Biochemist: The target is a quercetin dioxygenase-like cupin family protein: MPHLNVRRIVTGHDSEGNAVIREDKTMETKVLGAEAEMVLAWTTAEFPSDNSDEFDGALREVRRVSPGGSVLQFVTMHPHTASKHHRTHSLDYGIVLEGHVTLQLDNGEETVCGPGDVVIQRGTIHTWRNDTDEPTKVAFILLDAKPVEIAGKVLEPEN

The starting nanobody, numbered sequentially along its chain, is: QVQLVESGGGLVQAGGSLRLSCAASGRTSSIQAMGWFRQAQGKEREFVATIGVIGGSTYYTNSVKGRFTISRDDATNTVYLQMNSLKPEDTAIYYCAAIVADGMFSYISESSYDYWGQGTQVTVSS

Folding the sequences together gives this model.
């Protein structure tokens, strides 16, 4: 059963420049693959962001990284699930909100993250794994980033 | 395309051991996990054990923990299920299965497994 519930509050300005709430709603949850749920809460397409733009950033079509901008999403991983081992050209902030998730890197390098922990993913290849009997909930912010270069070699995405 | 071939099934007395093998061929570089399911006569197929290709994480159903061990040989793309202290209730057809999913997947959910072997019979006599 869907377990992820995200209330999204979006602020803006009226015609006189007063700060207002533009939208306050529970976001529709997307079933992501067989065993996960996701809410795309917002995206931007440039940096610095254009806060005069009235476009709802959740309606922008992005796969994982928004070129020149950012992505804010929430993911619930059901028990005993994993993501594909992959790399994105982004700086990711992963903030664990509920449950525990394992961050798995190369050569057996891994760590278990729990509520309140933050992961700074600097273009590293990885798997997120839920080894527990409970769902997890993680907020992800992905900022577009330059490809990583080590010893003259660009590390490519592996999606 | 991935092809999976099981071997090692047979008849064994309660308390005995068997080792199942599953060799993967074809486009094996896309495999994320390999594992075993079993189906006893008159029952639905159930998860037994799986091993993740990256990092080697293992998962077991509760009834086999401590008795069964799953392992993988990367050089031959072969997964083994060492079954010790076998019980009559372990009698079933054992199927090898592989995940090649391009996104999120579940190690324990049958629906995440894309490729399946034909199965090998394990019979445990009392």
């Amino acid at each position: 059963m869907p377990h992820l519930n995200v209330r999204r509050i979006v602020t803006g300005h009226d015609s006189e420049g007063n700060a207002v709430i533009r939208e306050d709603k529970t976001m529709e949850t997307k079933v992501l693959g067989a065993e996960a749920e996701m809410v795309l809460a917002w995206t931007t397409a440039e940096f610095p962001s254009d806060n005069s733009d009235e476009f709802d950033g959740a309606l922008r079509e992005v796969r994982r990284v928004s070129p020149g901008g950012s992505v804010l999403q929430f993911v619930t991983m059901h028990p005993h699930t994993a993501s594909k081992h992959h790399r994105t050209h982004s700086l990711d902030y992963g903030i664990v909100l509920e449950g525990h998730v394992t961050l798995q890197l190369d050569n057996g390098e891994e760590t278990v993250c729990g509520p309140g922990d933050v992961v700074i993913q600097r273009g590293t290849i990885h798997t997120w794994r839920n080894d527990t009997d409970e769902p997890t909930k993680v907020a992800f912010i992905l900022l577009d980033a330059k490809p990583v270069e080590i010893a003259g070699k660009v590390l490519e995405p592996e999606n | 395309q991935v092809q999976l071939v099981e071997s090692g099934g047979g008849l064994v007395q309660a308390g005995g051991s068997l080792r199942l093998s599953c060799a993967a061929s074809g486009r094996t570089s896309s495999i994320q996990a390999m594992g075993w399911f079993r189906q006893a006569q008159g029952k639905e197929r159930e998860f037994v054990a799986t091993i993740g290709v990256i990092g080697g994480s293992t998962y077991y159903t509760n009834s086999v923990k401590g008795r069964f061990t799953i392992s993988r040989d990367d050089a031959t793309n072969t997964v083994y299920l060492q079954m010790n202290s076998l019980k009559p209730e372990d009698t079933a057809i054992y199927y090898c299965a592989a995940i090649v999913a391009d996104g999120m997947f579940s190690y324990i959910s049958e629906s995440s497994y894309d490729y399946w072997g034909q199965g090998t019979q394990v019979t445990v006599s009392s």

Structural biologist: Every structure and binding outcome here is computed rather than measured.

Biochemist: The first swap is Met104Trp in CDR3. The methionine lies against the target's Leu32, Ala36, Met77, Ala82 and Ser83. What happens?

Structural biologist: The design is predicted to bind more tightly and becomes the baseline. Tryptophan keeps those neighbors and also reaches Val75 and Trp128. Its broad ring probably fills this largely hydrophobic pocket more completely.

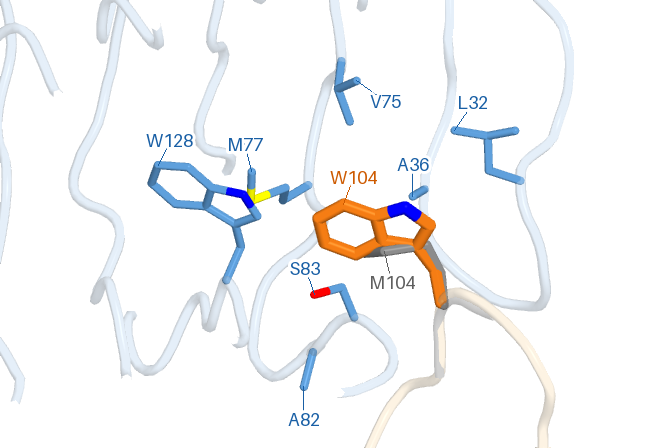
Met104Trp, with the old side chain gray, the new one orange, and target residues, including Val75, Met77 and Trp128, blue. Dashes in these pictures mark polar contacts in a single prediction; the description keeps to bonds found in a majority of the models.

Biochemist: What about Trp104Phe together with Tyr107Met? Trp104 occupies that pocket, while Tyr107, also in CDR3, touches the target's His80, Thr81 and Asp131 and hydrogen-bonds to Asp131 and the backbones of His80 and Asn130.

Structural biologist: The pair is predicted to bind more weakly, so both are dropped. Phenylalanine loses the target's Ala82 and Trp128, and methionine retains only the backbone bond to His80. Either loss could be responsible.

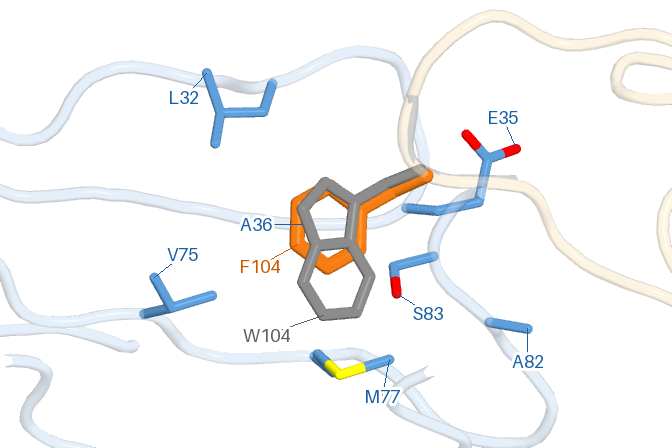
Trp104Phe beside the target's Leu32, Ala36, Val75 and Met77.

Biochemist: In CDR1, Gln32 hydrogen-bonds to the backbone of the target's His85. How does Gln32Lys fare?

Structural biologist: Predicted binding is weaker, and glutamine stays. Lysine finds no stable partner, and the binder's Trp104 loses touch with the target's Trp128. Besides giving up the hydrogen bond, the swap puts a positive charge near the target's Lys84, which may be unfavorable.

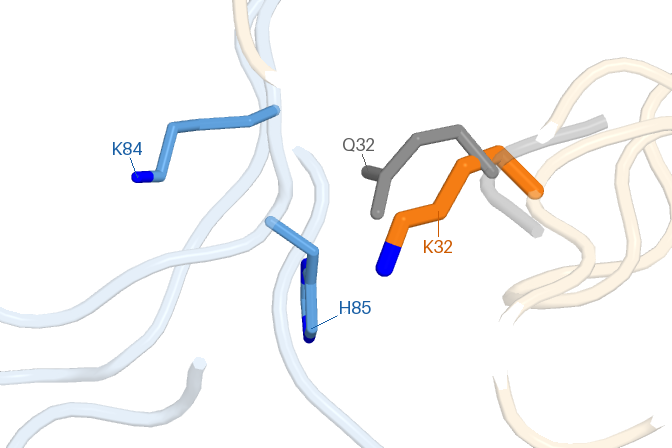
Gln32Lys near the target's Lys84 and His85.

Biochemist: Ile108 in CDR3 rests against the target's His80. What does Ile108Met do?

Structural biologist: It is predicted to bind more weakly, so the baseline stands. Methionine still meets His80, but the neighboring binder residue, Tyr107, gains contact with the target's Ala82 while losing its packing with His80 and its bond to Asp131. A longer, more flexible side chain may support this stretch of loop less well.

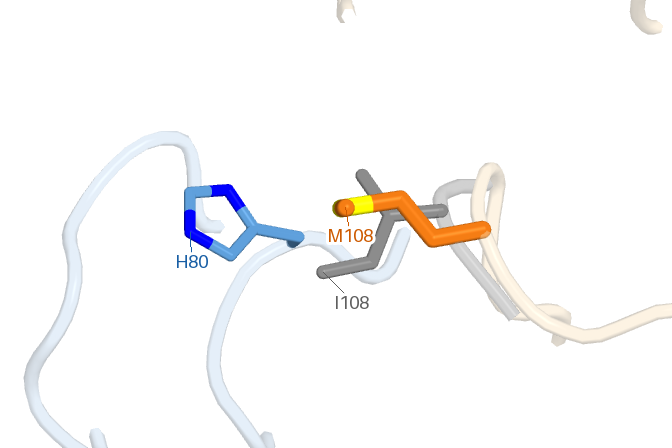
Ile108Met next to the target's His80.

Biochemist: And Ile108Pro, replacing the same isoleucine against His80?

Structural biologist: Predicted binding is essentially unchanged, and isoleucine is retained. Proline also touches His80. The binder's Tyr107 loses packing with the target's His80 and Thr81, and its Ser57 trades a hydrogen bond to Arg129 for simple contact. Position 108 may suit compact, conformationally restricted residues.

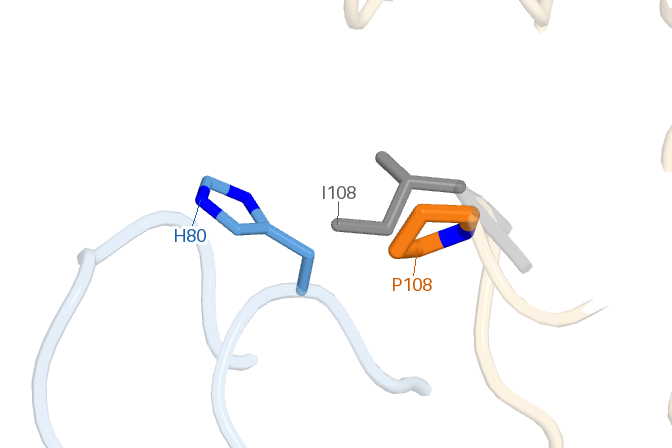
Ile108Pro next to the target's His80.

Biochemist: Gly55 in CDR2 only grazes the target's Gln104 and Gly108. What comes of Gly55Val?

Structural biologist: This design is expected to bind more weakly and is set aside. Valine does lean on Gln104, but the binder's Ile54 loses its backbone hydrogen bond to that residue. Glycine probably allows a backbone shape or close approach that a branched side chain hinders.

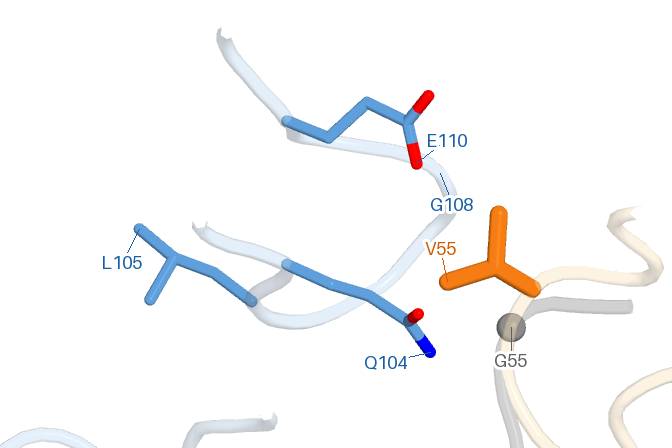
Gly55Val with the target's Gln104, Leu105, Gly108 and Glu110.

Biochemist: Back to the binder's Trp104, in the pocket lined by the target's Val75, Met77 and Trp128. What about Trp104Thr?

Structural biologist: It is predicted to bind far more weakly, so tryptophan stays. The complex is too uncertain to read contacts from, but a small, polar threonine would presumably leave much of the hydrophobic pocket empty.

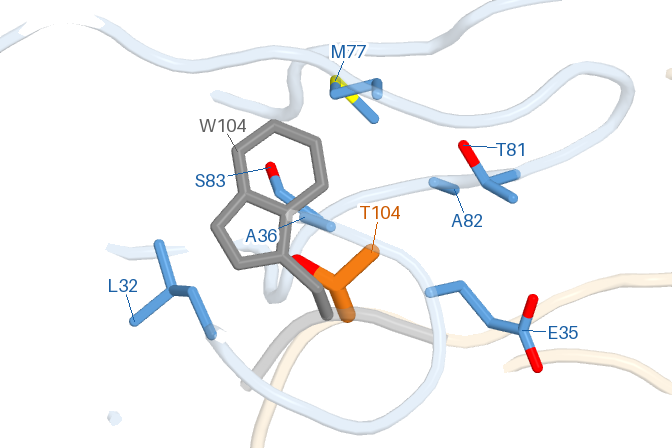
Trp104Thr with the target's Leu32, Ala36, Met77 and Ala82.

Biochemist: Asp102 in CDR3 forms a salt bridge with the target's Lys84. How does Asp102Ser compare?

Structural biologist: The prediction is about level with the baseline, which keeps its aspartate. Serine only brushes Lys84, and the binder's Ser57 loses its bond to the target's Arg129. The salt bridge seems to add little overall, perhaps because water competes for both charges.

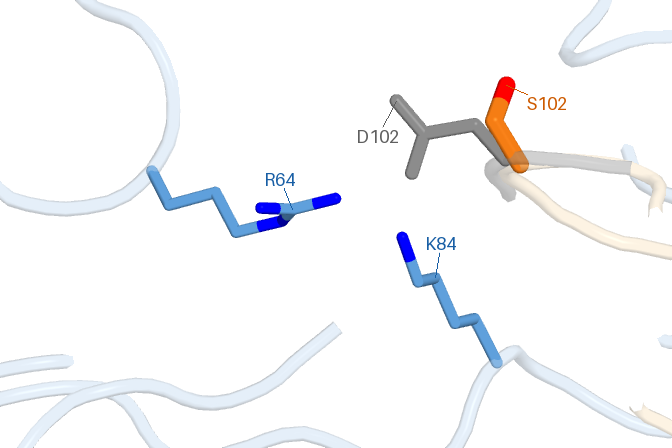
Asp102Ser near the target's Arg64 and Lys84.

Biochemist: This round combines Tyr59Trp in CDR2 with Ser106Ala in CDR3. Tyr59 touches and hydrogen-bonds to the target's His80, while Ser106 contacts Glu35 and bonds to the His80 backbone. What is the result?

Structural biologist: Together they are predicted to bind much more weakly, and neither is kept. No reliable arrangement of the complex emerges. Both swaps remove a hydroxyl near His80, and tryptophan adds bulk, but their effects cannot be separated.

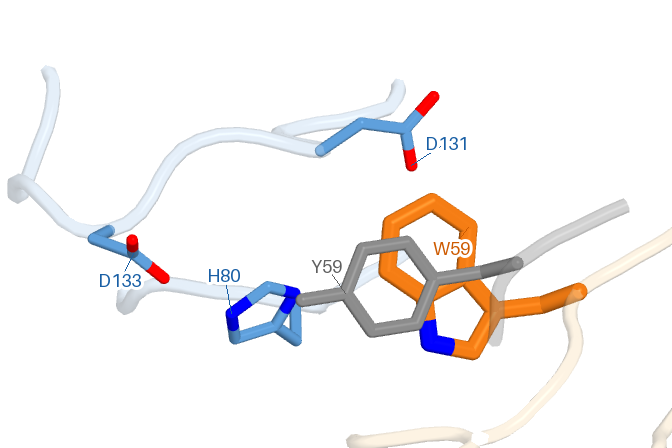
Tyr59Trp with the target's His80, Asp131 and Asp133.

Biochemist: What about Tyr107Met alone? The tyrosine lies along the target's His80 and Thr81 and hydrogen-bonds to His80, Asn130 and Asp131.

Structural biologist: The model has it binding more weakly, so tyrosine remains. Only the backbone bond to His80 survives, though the binder's Ser57 gains packing with the target's Arg129. Methionine has neither the ring nor the hydroxyl, which probably explains the loss. This swap could account for the earlier pair's decline, leaving the effect of Trp104Phe unresolved.

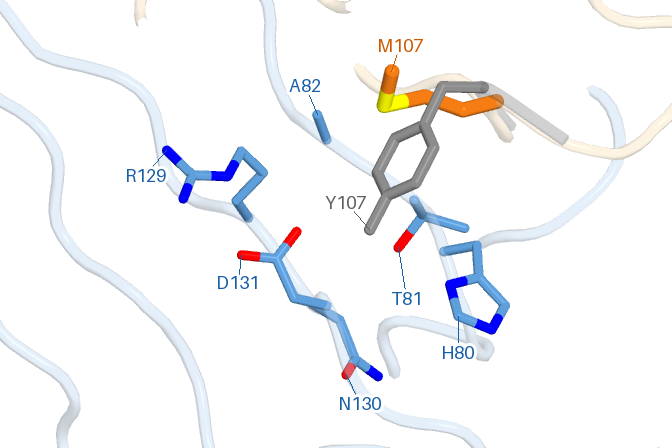
Tyr107Met with the target's His80, Thr81, Asn130 and Asp131.

Biochemist: Returning to Gln32 and its bond to the target's His85 backbone, what does Gln32Trp do?

Structural biologist: Binding is predicted to be far weaker, and the swap is discarded. The binder's placement is uncertain, so I can only suggest that the bulky ring fits poorly where a slender, neutral amide makes a hydrogen bond.

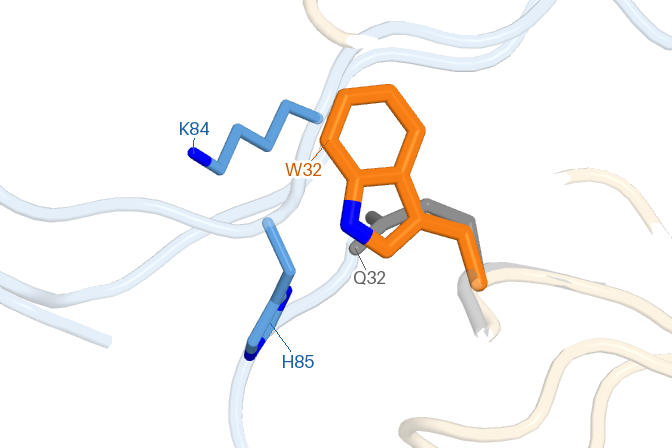
Gln32Trp near the target's Lys84 and His85.

Biochemist: Ser57 in CDR2 hydrogen-bonds to the target's Gln104 and Arg129. And with Ser57Thr?

Structural biologist: There is no appreciable change in predicted binding, so serine stays. Threonine keeps the Arg129 bond and adds packing there, but loses Gln104. The binder's Tyr107 gains the target's Ala82 while giving up packing with His80 and Thr81 and its Asp131 bond. These changes may offset each other, and they suggest that the Asp131 bond alone is not decisive.

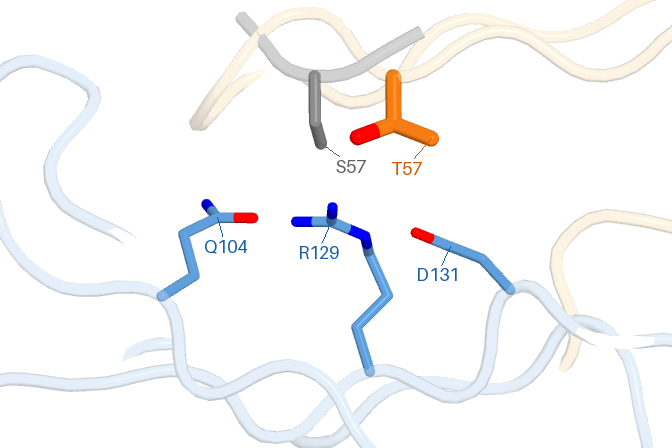
Ser57Thr with the target's Gln104, Arg129 and Asp131.

Biochemist: Ile54, also in CDR2, sits against the target's His85, and its backbone bonds to Gln104. How does Ile54Phe fare?

Structural biologist: It is predicted to bind far more tightly and becomes the baseline. Phenylalanine has the same partners, and the binder's Ser57 even loses its bond to the target's Arg129, so the contacts alone don't explain the gain. A flat aromatic ring may fit the histidine better than a branched chain does.

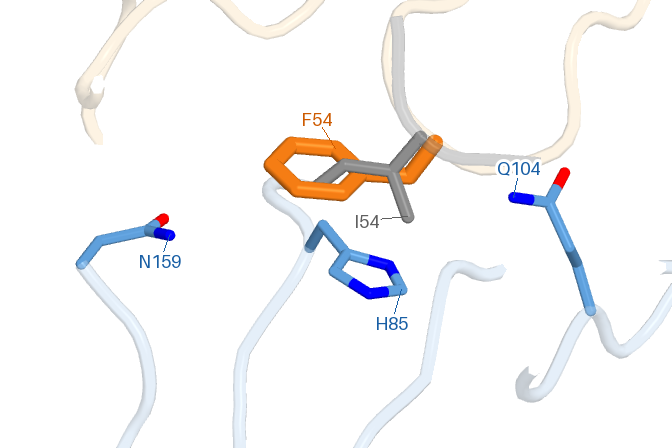
Ile54Phe with the target's His85, Gln104 and Asn159.

Biochemist: On that baseline, what about Trp104His? The tryptophan still spans the target's pocket from Leu32 to Trp128.

Structural biologist: Much weaker binding is predicted, so tryptophan is kept. Histidine touches only Ala36, Met77 and Ser83. The binder's Asp102 loses a salt bridge to the target's Arg64, and its Tyr59 and Tyr107 rearrange their contacts. An aromatic ring alone seems insufficient, as this one is probably too small and polar for the pocket.

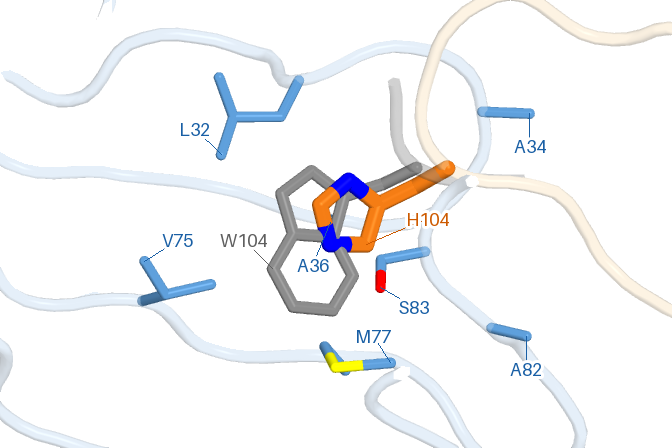
Trp104His with the target's Ala36, Val75, Met77 and Ser83.

Biochemist: Now Ile99Val comes with Phe105Tyr, both in CDR3. Ile99 has no lasting target contact, while Phe105 lies against the target's Ala82 and Ser83 and makes a backbone-to-backbone bond with Ala82. What follows?

Structural biologist: The pair is predicted to bind more tightly, and both enter the baseline. Valine stays clear of the target, and tyrosine keeps the same partners. The binder's Trp104 and Ser106 lose contact with the target's Leu32 and Glu35, respectively. None of this explains the improvement, and neither swap can be credited alone.

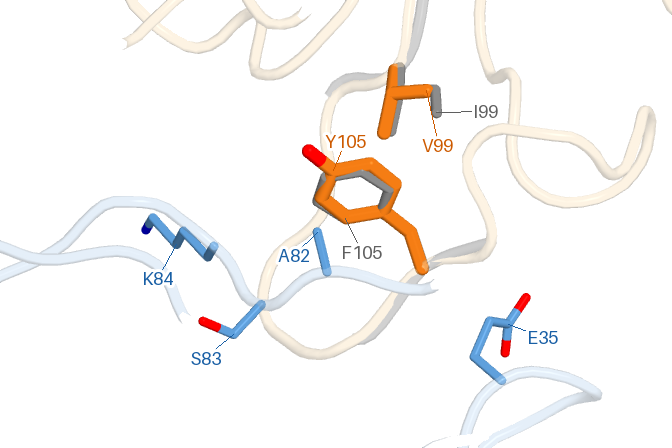
Phe105Tyr and Ile99Val with the target's Glu35, Ala82, Ser83 and Lys84.

Biochemist: Ser112 in CDR3 hydrogen-bonds to the target's Glu35. What does Ser112His do?

Structural biologist: It is predicted to bind more weakly and is not carried forward. Histidine rests against the target's Gly33 and Glu35 without that bond. The binder's Ser57 gains packing with Arg129, but its Tyr105 loses Ser83 and its Ser106 loses the bond to the His80 backbone. The larger ring may nudge CDR3 out of position.

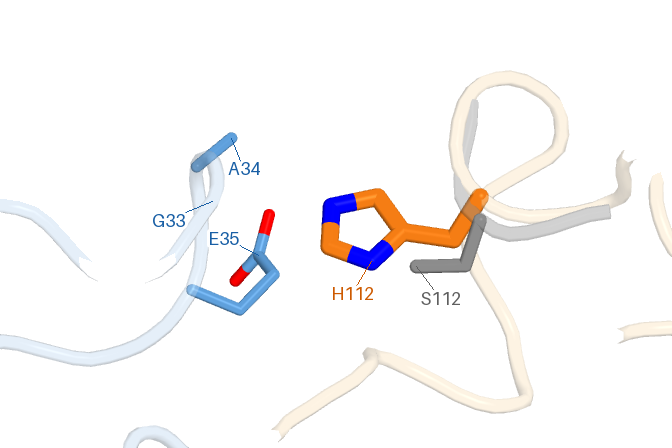
Ser112His with the target's Gly33, Ala34 and Glu35.

Biochemist: Which design is best overall?

Structural biologist: The one carrying Ile54Phe, Ile99Val, Met104Trp and Phe105Tyr. It is predicted to bind far more tightly than the starting nanobody, with a confidently modelled interface. Its sequence is: QVQLVESGGGLVQAGGSLRLSCAASGRTSSIQAMGWFRQAQGKEREFVATIGVFGGSTYYTNSVKGRFTISRDDATNTVYLQMNSLKPEDTAIYYCAAVVADGWYSYISESSYDYWGQGTQVTVSS

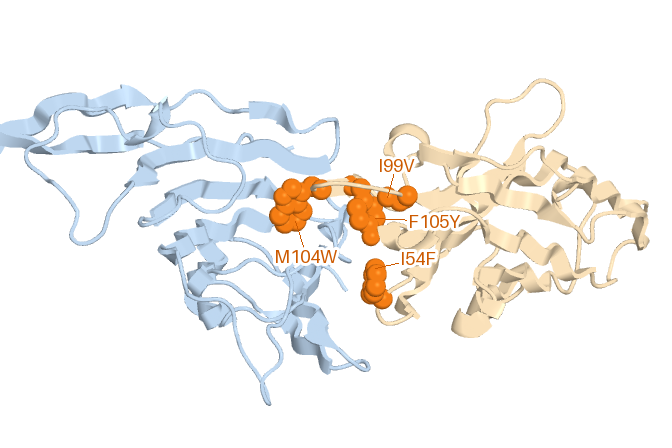
The final complex, with the target pale blue, the binder pale orange, and side chains that differ from the start as orange spheres.

Biochemist: So what does this target want from a binder?

Structural biologist: The predictions favor a CDR3 whose backbone pairs with the target's His80, Ala82 and Lys84, through binder positions 107, 105 and 103. At binder position 104, they favor a large hydrophobic ring, with tryptophan reaching the target's Val75, Met77 and Trp128. They also favor phenylalanine at 54 against His85, and tyrosine at 107 beside His80 and Asp131.

Around these anchors, the binder does best in the models with glutamine at 32, glycine at 55, a compact residue at 108 and serine at 112. Val99 with Tyr105 is supported only as a pair, as is keeping Tyr59 and Ser106. Position 57 tolerates threonine, and the charge at 102 appears dispensable.

The predictions argue against smaller polar residues at 104, lysine or tryptophan at 32, methionine at 107 or 108, and added bulk at 55 or 112, where new packing comes at the expense of hydrogen bonds.